# Designing a nanobody against a Bacillus DUF2513 protein

The target is a Bacillus protein containing a DUF2513 domain, and the sequence shown may be just one domain of it.

Target: MKRNIELQKEILLFLEEKEDIKPLPVECMNLPSITVEDTTDPNFIPLFYQVKLLKEEGLIEANISNGDCHTVFNLTSSGQDKVQFIKNDTLFNRTLDVFKKQALPITITLLADYAKSGSVILTV

Starting nanobody, 118 residues: EVQLVESGGGLVQPGGSLRLSCAASGYTSSIYAIGWYRQAPGKGREFVAAIYNVDYTKYADSVKGRFTISRDNSKNTVYLQMNSLRAEDTAVYYCAAIRNPLNPRFYWGQGTQVTVSS

Computed backbone of the complex, before any changes:
């Protein structure tokens, strides 16, 4: 399974507009590019993987486990900061194109940081 | 090893109501979701409604506002209240349970027939 930056953008935008703090099952997010009816849908695992990656980046609050609950809550404080960047479609797409042409690692965080500062901060 | 038993199907006139029940037994303590699916003659199974272990319900667009899913946790029973029934709601209704969403194996009931006709 691969990082899907466009689907991650959709997830962040959805969670910004979520108006409660209650847990929501991953397959119950209303996303423009995919529909997941239930956990047997072939789109479930790819969607869950993007949620896992966003949680690991510290951008969303989610409960993910090996078997019994897979829910999203809200953006983290860091996620709120990054979502302001992704709401500007022109800036987002230009930044993404720069990263693709330079073969840079692509994450929401790296794209947002570049858009803010005009440079990529890659630390080892 | 979850067993599901559906009940409450039958024949009803258009605009009528039925309540389906799904009683779960066996290892029920960590069921992630219980849902209803239906299959009309010559068609595949389609999603109808689900209730999750996190107090969330989901409905197919075709049944929103007419069907209500609910749960009695003390009885491990899920209900589907079907109001304003239409001819296109005619199908075999199946209860399904999932315990592990990352290894999605449905535990299916036997199905109950719902027929909506004049």
């Amino acid at each position: 399974m691969k990082r899907n930056i466009e689907l991650q953008k959709e997830i962040l935008l959805f969670l910004e507009e979520k108006e409660d703090i209650k847990p929501l099952p991953v397959e119950c997010m209303n996303l423009p590019s995919i529909t997941v009816e239930d956990t047997t849908d072939p789109n479930f695992i790819p969607l869950f993987y993007q949620v896992k990656l966003l949680k690991e980046e510290g951008l969303i609050e989610a409960n993910i486990s090996n078997g019994d609950c897979h829910t999203v809550f809200n953006l983290t404080s860091s996620g709120q900061d990054k979502v302001q960047f992704i709401k500007n479609d022109t800036l987002f797409n230009r930044t993404l194109d720069v990263f693709k042409k330079q073969a840079l690692p692509i994450t929401i965080t790296l794209l947002a940081d570049y858009a803010k500062s005009g440079s990529v901060i890659l630390t080892v | 090893e979850v067993q599901l038993v559906e009940s409450g199907g039958g024949l009803v006139q258009p605009g009528g109501s039925l309540r389906l029940s799904c009683a779960a037994s066996g290892y029920t303590s960590s069921i992630y979701a219980i849902g209803w699916y239906r299959q009309a003659p010559g068609k595949g199974r389609e999603f109808v409604a689900a209730i999750y272990n996190v107090d969330y319900t989901k409905y197919a667009d075709s049944v929103k506002g007419r069907f209500t899913i609910s749960r009695d946790n003390s009885k491990n029973t899920v209900y589907l209240q079907m109001n304003s029934l239409r001819a296109e709601d005619t199908a075999v209704y199946y209860c399904a349970a999932i315990r592990n969403p990352l290894n999605p194996r449905f535990y299916w009931g036997q199905g109950t027939q719902v027929t909506v006709s004049s």

The site is mostly loops, with some helix and strand. It includes acidic residues (Glu27, Glu37, Asp38, Asp68), nonpolar ones (Pro23, Leu24, Pro25, Phe44, Phe48) and His70. Residues are numbered sequentially along each chain, not by an antibody scheme.

All structures and outcomes here are computed predictions about the interface, and none is measured. Each design mutates the nanobody and is compared with the baseline, the best design up to that point.

## 1. What does L102W/P104E do in CDR3?

The nanobody's Leu102 rests against the target's Phe48 and His70, and its Pro104 against Thr39 and Thr40. Predicted binding is essentially unchanged, so the baseline stays. Trp102 reaches more of the target and hydrogen-bonds to His70, while Glu104 finds no lasting partner. Gain and loss may cancel.

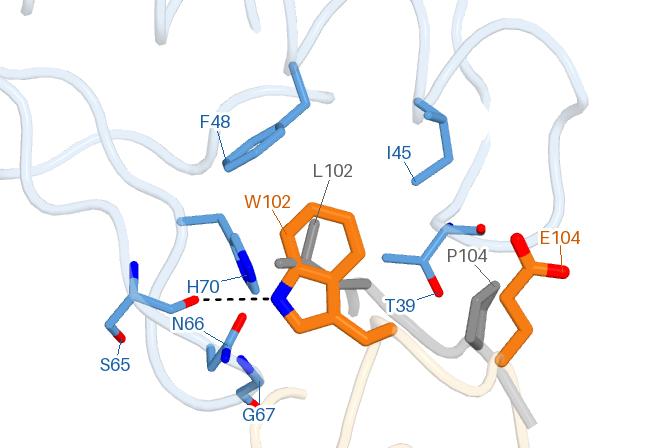
L102W/P104E near the target's Thr39, Phe48 and His70, with old side chains gray, new ones orange and target residues blue. Only one of the repeated predictions is pictured each time, with dashes for its possible hydrogen bonds; the text counts only contacts that most of the models share.

## 2. How does the polar pair P101Q/F106S fare?

In CDR3, Pro101 touches the target's Thr39, Phe44 and His70, and Phe106 touches Asp38 and Thr40. Computed binding holds about level, and neither mutation is kept. Gln101 adds hydrogen bonds to Glu27 and His70, perhaps offset by the small Ser106 only grazing Thr40.

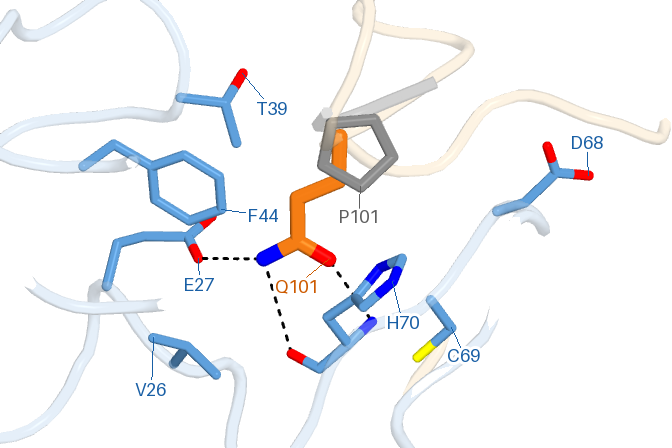
P101Q beside the target's Glu27, Thr39, Phe44 and His70.

## 3. What happens with P101R?

The same proline, lying against the target's Thr39, Phe44 and His70, becomes a long, positive side chain. Predicted affinity increases sharply, making this the new baseline. Arg101 forms a salt bridge with Glu27 and hydrogen-bonds to the backbone of Asp38, Thr39 and Asp41. Arginine probably suits this acidic patch because it brings both charge and hydrogen-bond donors, which proline lacks.

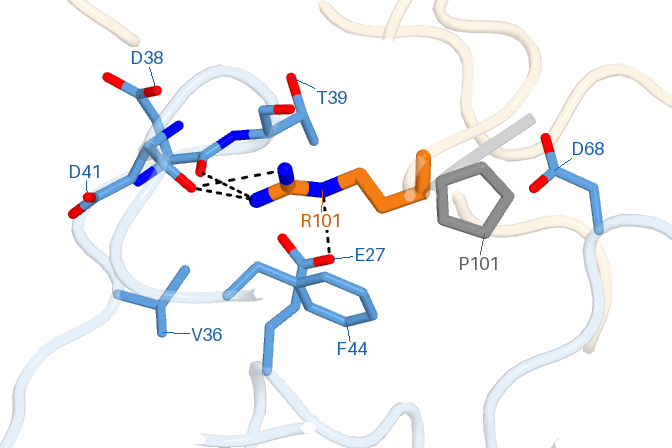
P101R among the target's Glu27, Asp38, Thr39 and Asp41.

## 4. Where does V54N/R101S lead?

Val54 in CDR2 touches the target's Pro25 and Thr71, while Arg101 holds Glu27 and the loop around Thr39. Computed binding goes down steeply, and the baseline stands. Asn54 bonds to the backbone of Pro23, and Ser101 to Asp68's backbone and His70. Losing the salt bridge is a plausible cause, though the valine's nonpolar contacts go too.

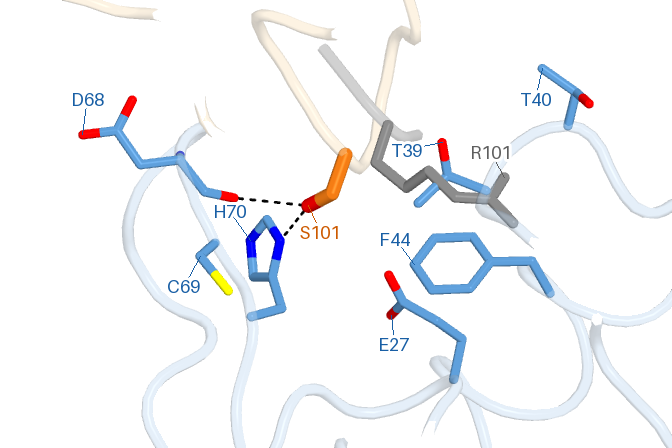
R101S with the target's Glu27, Asp68 and His70.

## 5. What is the effect of Y32W?

Tyr32 in CDR1 hydrogen-bonds to the target's Glu27 and lies against Asp68 and His70. Predicted binding is greatly reduced, so the mutation is set aside. The complex cannot be modelled reliably, leaving no contacts to explain why.

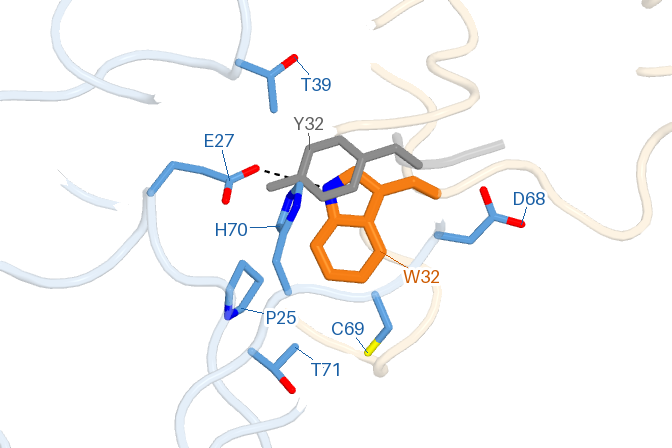
Y32W near the target's Glu27, Asp68 and His70.

## 6. How about F106H?

Phe106 in CDR3 now leans on the target's Thr40. With histidine there, predicted affinity decreases sharply and the baseline is retained. His106 hydrogen-bonds to Asp38, but the nanobody shifts. Its framework residues Tyr37 and Phe47 lose their packing against Asp38, which may cost more than the new bond returns.

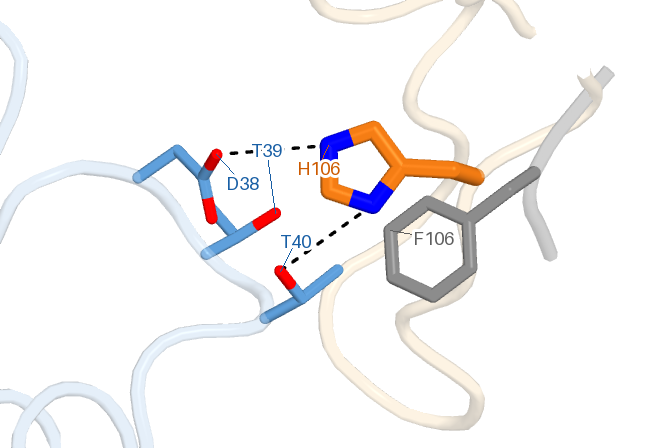
F106H beside the target's Asp38, Thr39 and Thr40.

## 7. And N100D/F106H together?

Asn100 in CDR3 makes a backbone hydrogen bond to the target's Asp68, and Phe106 touches Thr40. Computed binding goes far down, and the pair is dropped. Asp100 has no stable contact, while His106 again bonds to Asp38 and the same framework packing disappears. F106H alone could account for the loss.

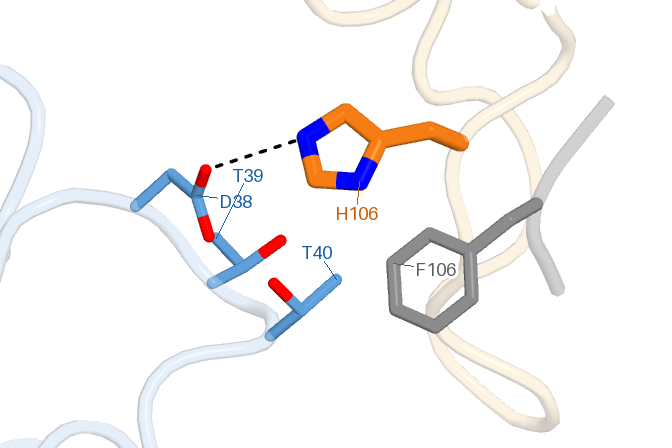
F106H with the target's Asp38, Thr39 and Thr40.

## 8. What comes of A33R?

Ala33 in CDR1 only brushes the target's Thr39. Predicted binding is reduced, leaving the baseline in place. Arg33 comes near Glu37 and Asp38 but hardly engages them, and the nanobody moves, loosening its framework contacts. In this setting the charge seems to gain little.

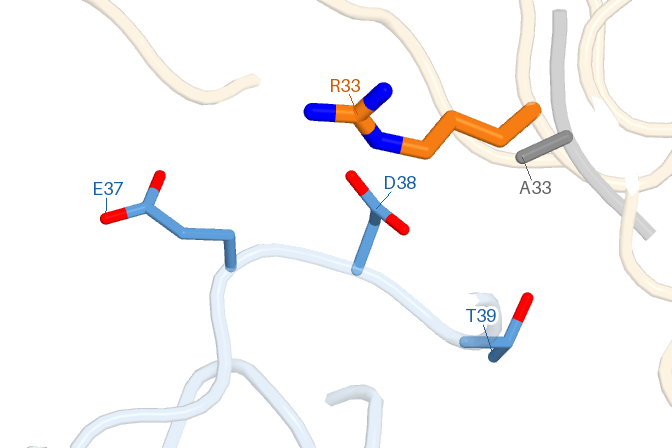
A33R near the target's Glu37, Asp38 and Thr39.

## 9. What if CDR1 takes Y32W/A33R?

Tyr32 contacts the target's Glu27, Asp68 and His70, and Ala33 just reaches Thr39. The result is a large decrease in predicted affinity, and neither mutation is adopted. In a shifted pose, Trp32 meets Pro25, Glu27 and Cys28, and Arg33 bonds to Glu37's backbone. These contacts apparently cannot replace the framework's lost hold on Asp38 and Thr39.

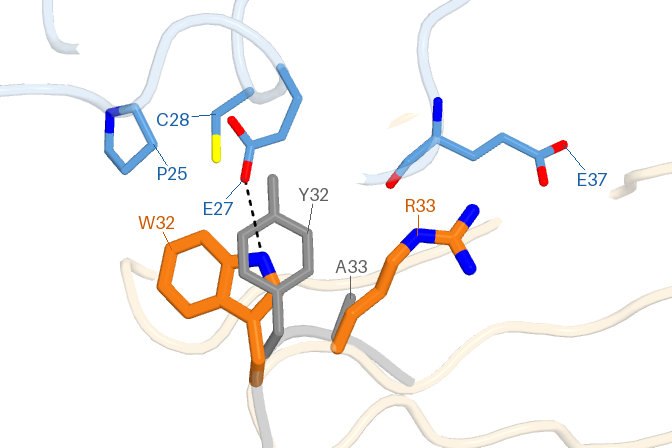
Y32W/A33R with the target's Pro25, Glu27, Cys28 and Glu37, the old binder overlaid on the new pose.

## 10. What does R99L/N100D bring?

In CDR3, Arg99 skims the target's Asp68, to which Asn100 makes its backbone hydrogen bond. Computed binding scarcely moves, so the baseline carries on. Leu99 and Asp100 touch the target only lightly, suggesting that these positions contribute little here.

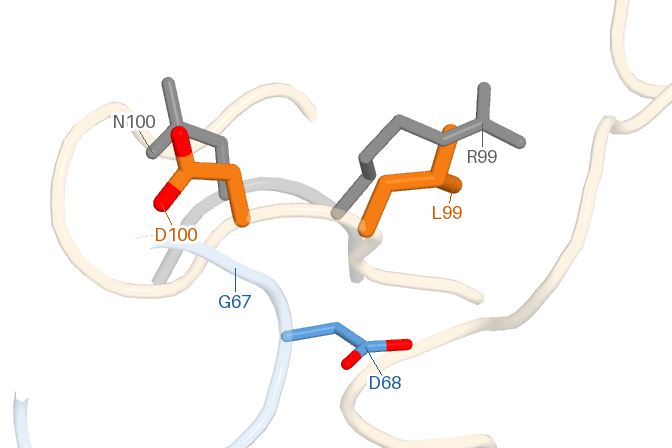
R99L/N100D beside the target's Gly67 and Asp68.

## 11. How does Y52R/L102I play out?

Tyr52 in CDR2 covers the target's Pro25, Glu27, Cys28 and Thr39, and hydrogen-bonds to Glu27. Leu102 sits against Phe44, Ile45, Phe48 and His70. Predicted binding is severely reduced, and both mutations are discarded. No dependable pose emerges. Losing the tyrosine ring may be responsible, but this design cannot separate the two mutations.

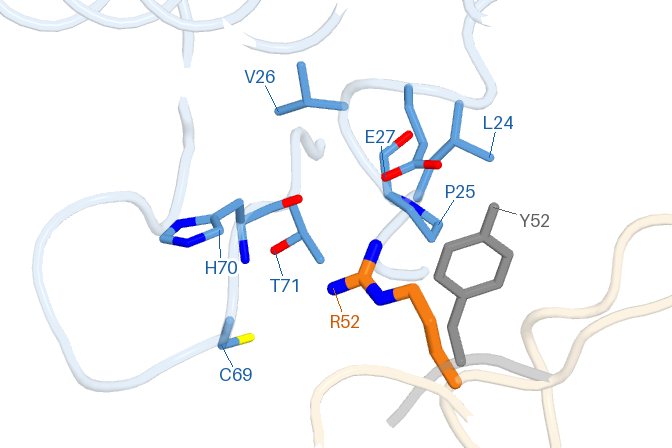
Y52R near the target's Pro25 and Glu27, overlaid on the earlier design's pose.

## 12. What happens with Y32W/F106H?

Tyr32 lies against the target's Glu27, Asp68 and His70, and Phe106 against Thr40. Computed binding goes up, and the pair joins P101R in the baseline. The nanobody shifts so that Trp32 spreads across Pro25, Cys69, His70 and Thr71, hydrogen-bonding to Glu27 and His70. His106 and Tyr37 both bond to Asp38. Each mutation alone caused a large predicted loss, so they probably support a pose that neither makes favorable by itself.

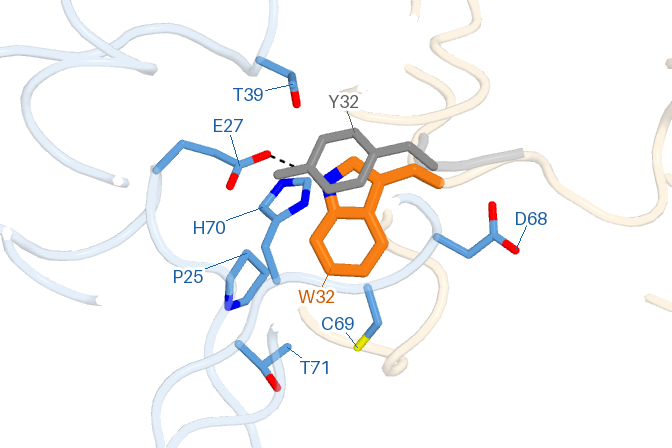
Y32W among the target's Pro25, Glu27, Cys69, His70 and Thr71.

## 13. What follows from V54I/R101Y?

Val54 touches the target's Pro23, Pro25 and Thr71. Arg101 now lies against Phe44, Phe48 and His70, bonding to the backbone of Ile64, Asn66, Gly67 and Cys69. Predicted affinity decreases greatly, so the baseline holds. The nanobody is displaced, with Ile54 at Lys87 and Tyr101 at Phe14 and Leu24. Tyrosine probably cannot reproduce arginine's backbone bonds, although Ile54 may share the blame.

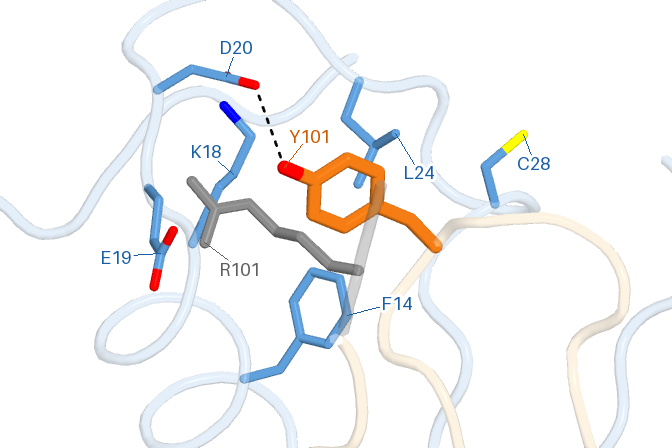
R101Y with the target's Phe14 and Leu24, the old binder overlaid on the new pose.

## 14. What does A33R/D55G change?

Neither Ala33 in CDR1 nor Asp55 in CDR2 has a consistent target contact. Predicted binding is improved, and both mutations enter the baseline. Arg33 forms a salt bridge with the target's Asp38 and bonds to Glu37's backbone, while Gly55 stays out of contact. Unlike in designs 8 and 9, the pose seems to place the arginine well. Removing a negative charge or freeing the loop at 55 could also help.

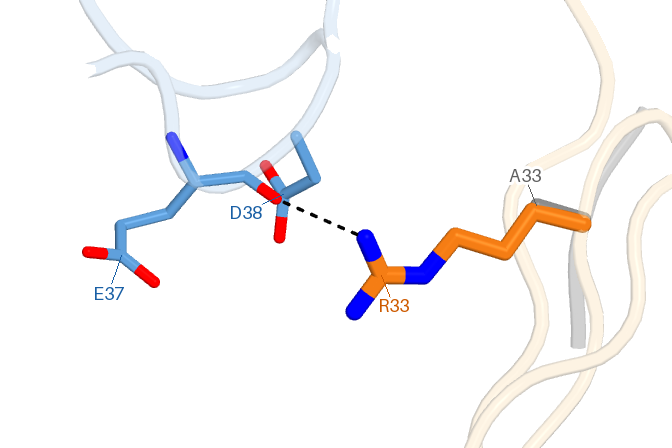
A33R beside the target's Glu37 and Asp38.

## 15. What is the result of K58N?

Lys58 in CDR2 hydrogen-bonds to the backbone of the target's Glu37. Computed binding goes down heavily, and the lysine stays. The pose becomes uncertain, possibly because asparagine is too short to reach this acidic loop and has no charge to attract it.

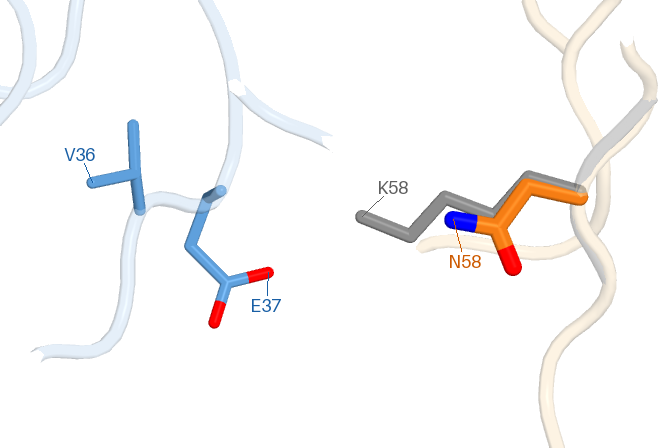
K58N near the target's Val36 and Glu37, overlaid on the earlier design's pose.

## 16. How does CDR2 respond to Y52N/Y56N?

Tyr52 rests on the target's Pro25, Glu27 and Cys28, and Tyr56 on Leu24, Pro25 and Cys28. Predicted affinity decreases drastically, so both tyrosines remain. No trustworthy complex is predicted. Small amides presumably cannot cover this largely nonpolar patch as the rings do.

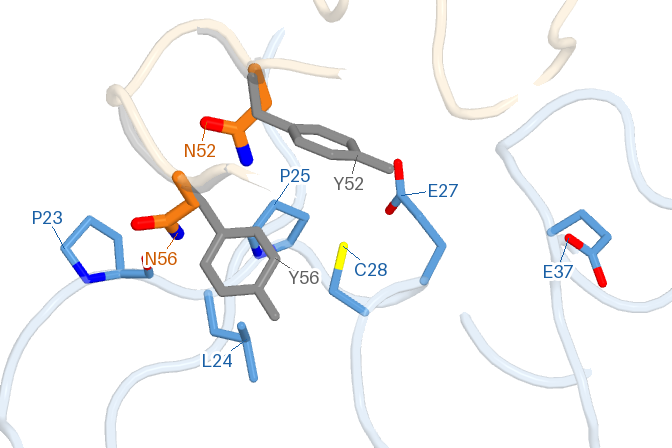
Y52N/Y56N near the target's Leu24, Pro25 and Cys28, overlaid on the earlier design's pose.

## 17. What about Y52G?

This removes only the side chain of Tyr52, which covers the target's Pro25, Glu27 and Cys28. Predicted binding is strongly reduced, and the baseline is kept. Again the nanobody cannot be placed reliably. Every design replacing Tyr52 has had this result, suggesting that its ring is an anchor.

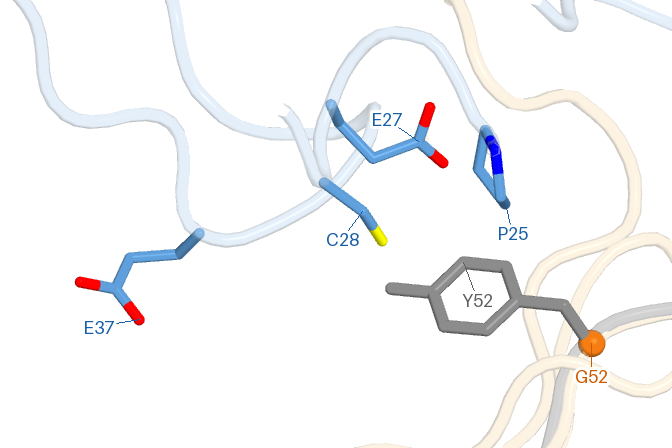
Y52G near the target's Pro25, Glu27 and Cys28, overlaid on the earlier design's pose.

## 18. What does R33K do?

Arg33 pairs with the target's Asp38 and bonds to Glu37's backbone, and lysine keeps its charge. Computed binding goes down sharply, so arginine stays. Lys33 pairs with Glu37 instead, the pose shifts, and Trp32 loses His70. Arginine's forked tip probably bridges Asp38 and the neighboring backbone in a way lysine cannot.

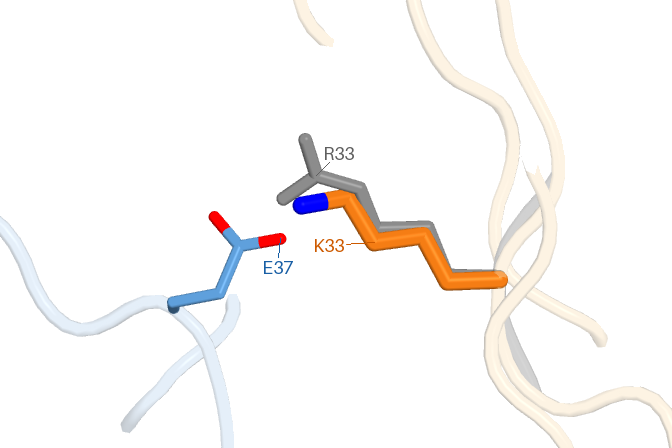
R33K beside the target's Glu37, the old binder overlaid on the new pose.

## What does this target want from a binder?

The best is design 14, carrying Y32W/A33R/D55G/P101R/F106H. Its predicted binding is greatly improved over the start, and its interface is modelled with confidence.

Final nanobody: EVQLVESGGGLVQPGGSLRLSCAASGYTSSIWRIGWYRQAPGKGREFVAAIYNVGYTKYADSVKGRFTISRDNSKNTVYLQMNSLRAEDTAVYYCAAIRNRLNPRHYWGQGTQVTVSS

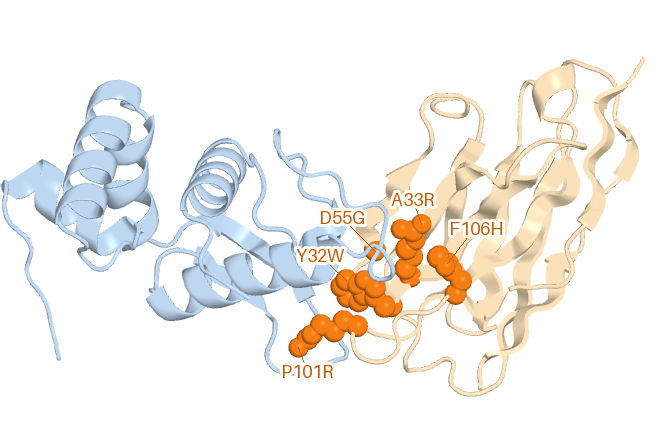
The whole final complex, with the target pale blue, the binder pale orange and side chains that differ from the start as orange spheres.

The predictions favor aromatic and nonpolar cover for the target's surface around Pro25, supplied by the nanobody's Tyr52, Tyr56, Val54 and Trp32. At the target's Glu37 and Asp38 they favor positive charges and hydrogen-bond donors: Arg33, Lys58, Tyr37 and His106. Position 101 does best with arginine, which lies against the target's Phe44 and Phe48 and bonds to the backbone between Ile64 and Cys69.

They disfavor replacing Tyr52, shortening Lys58 to asparagine, and treating lysine as equivalent to Arg33. Context matters too: Trp32 and His106 help as a pair but hurt singly, and Arg33 is favored only in the design that also has that pair and Gly55.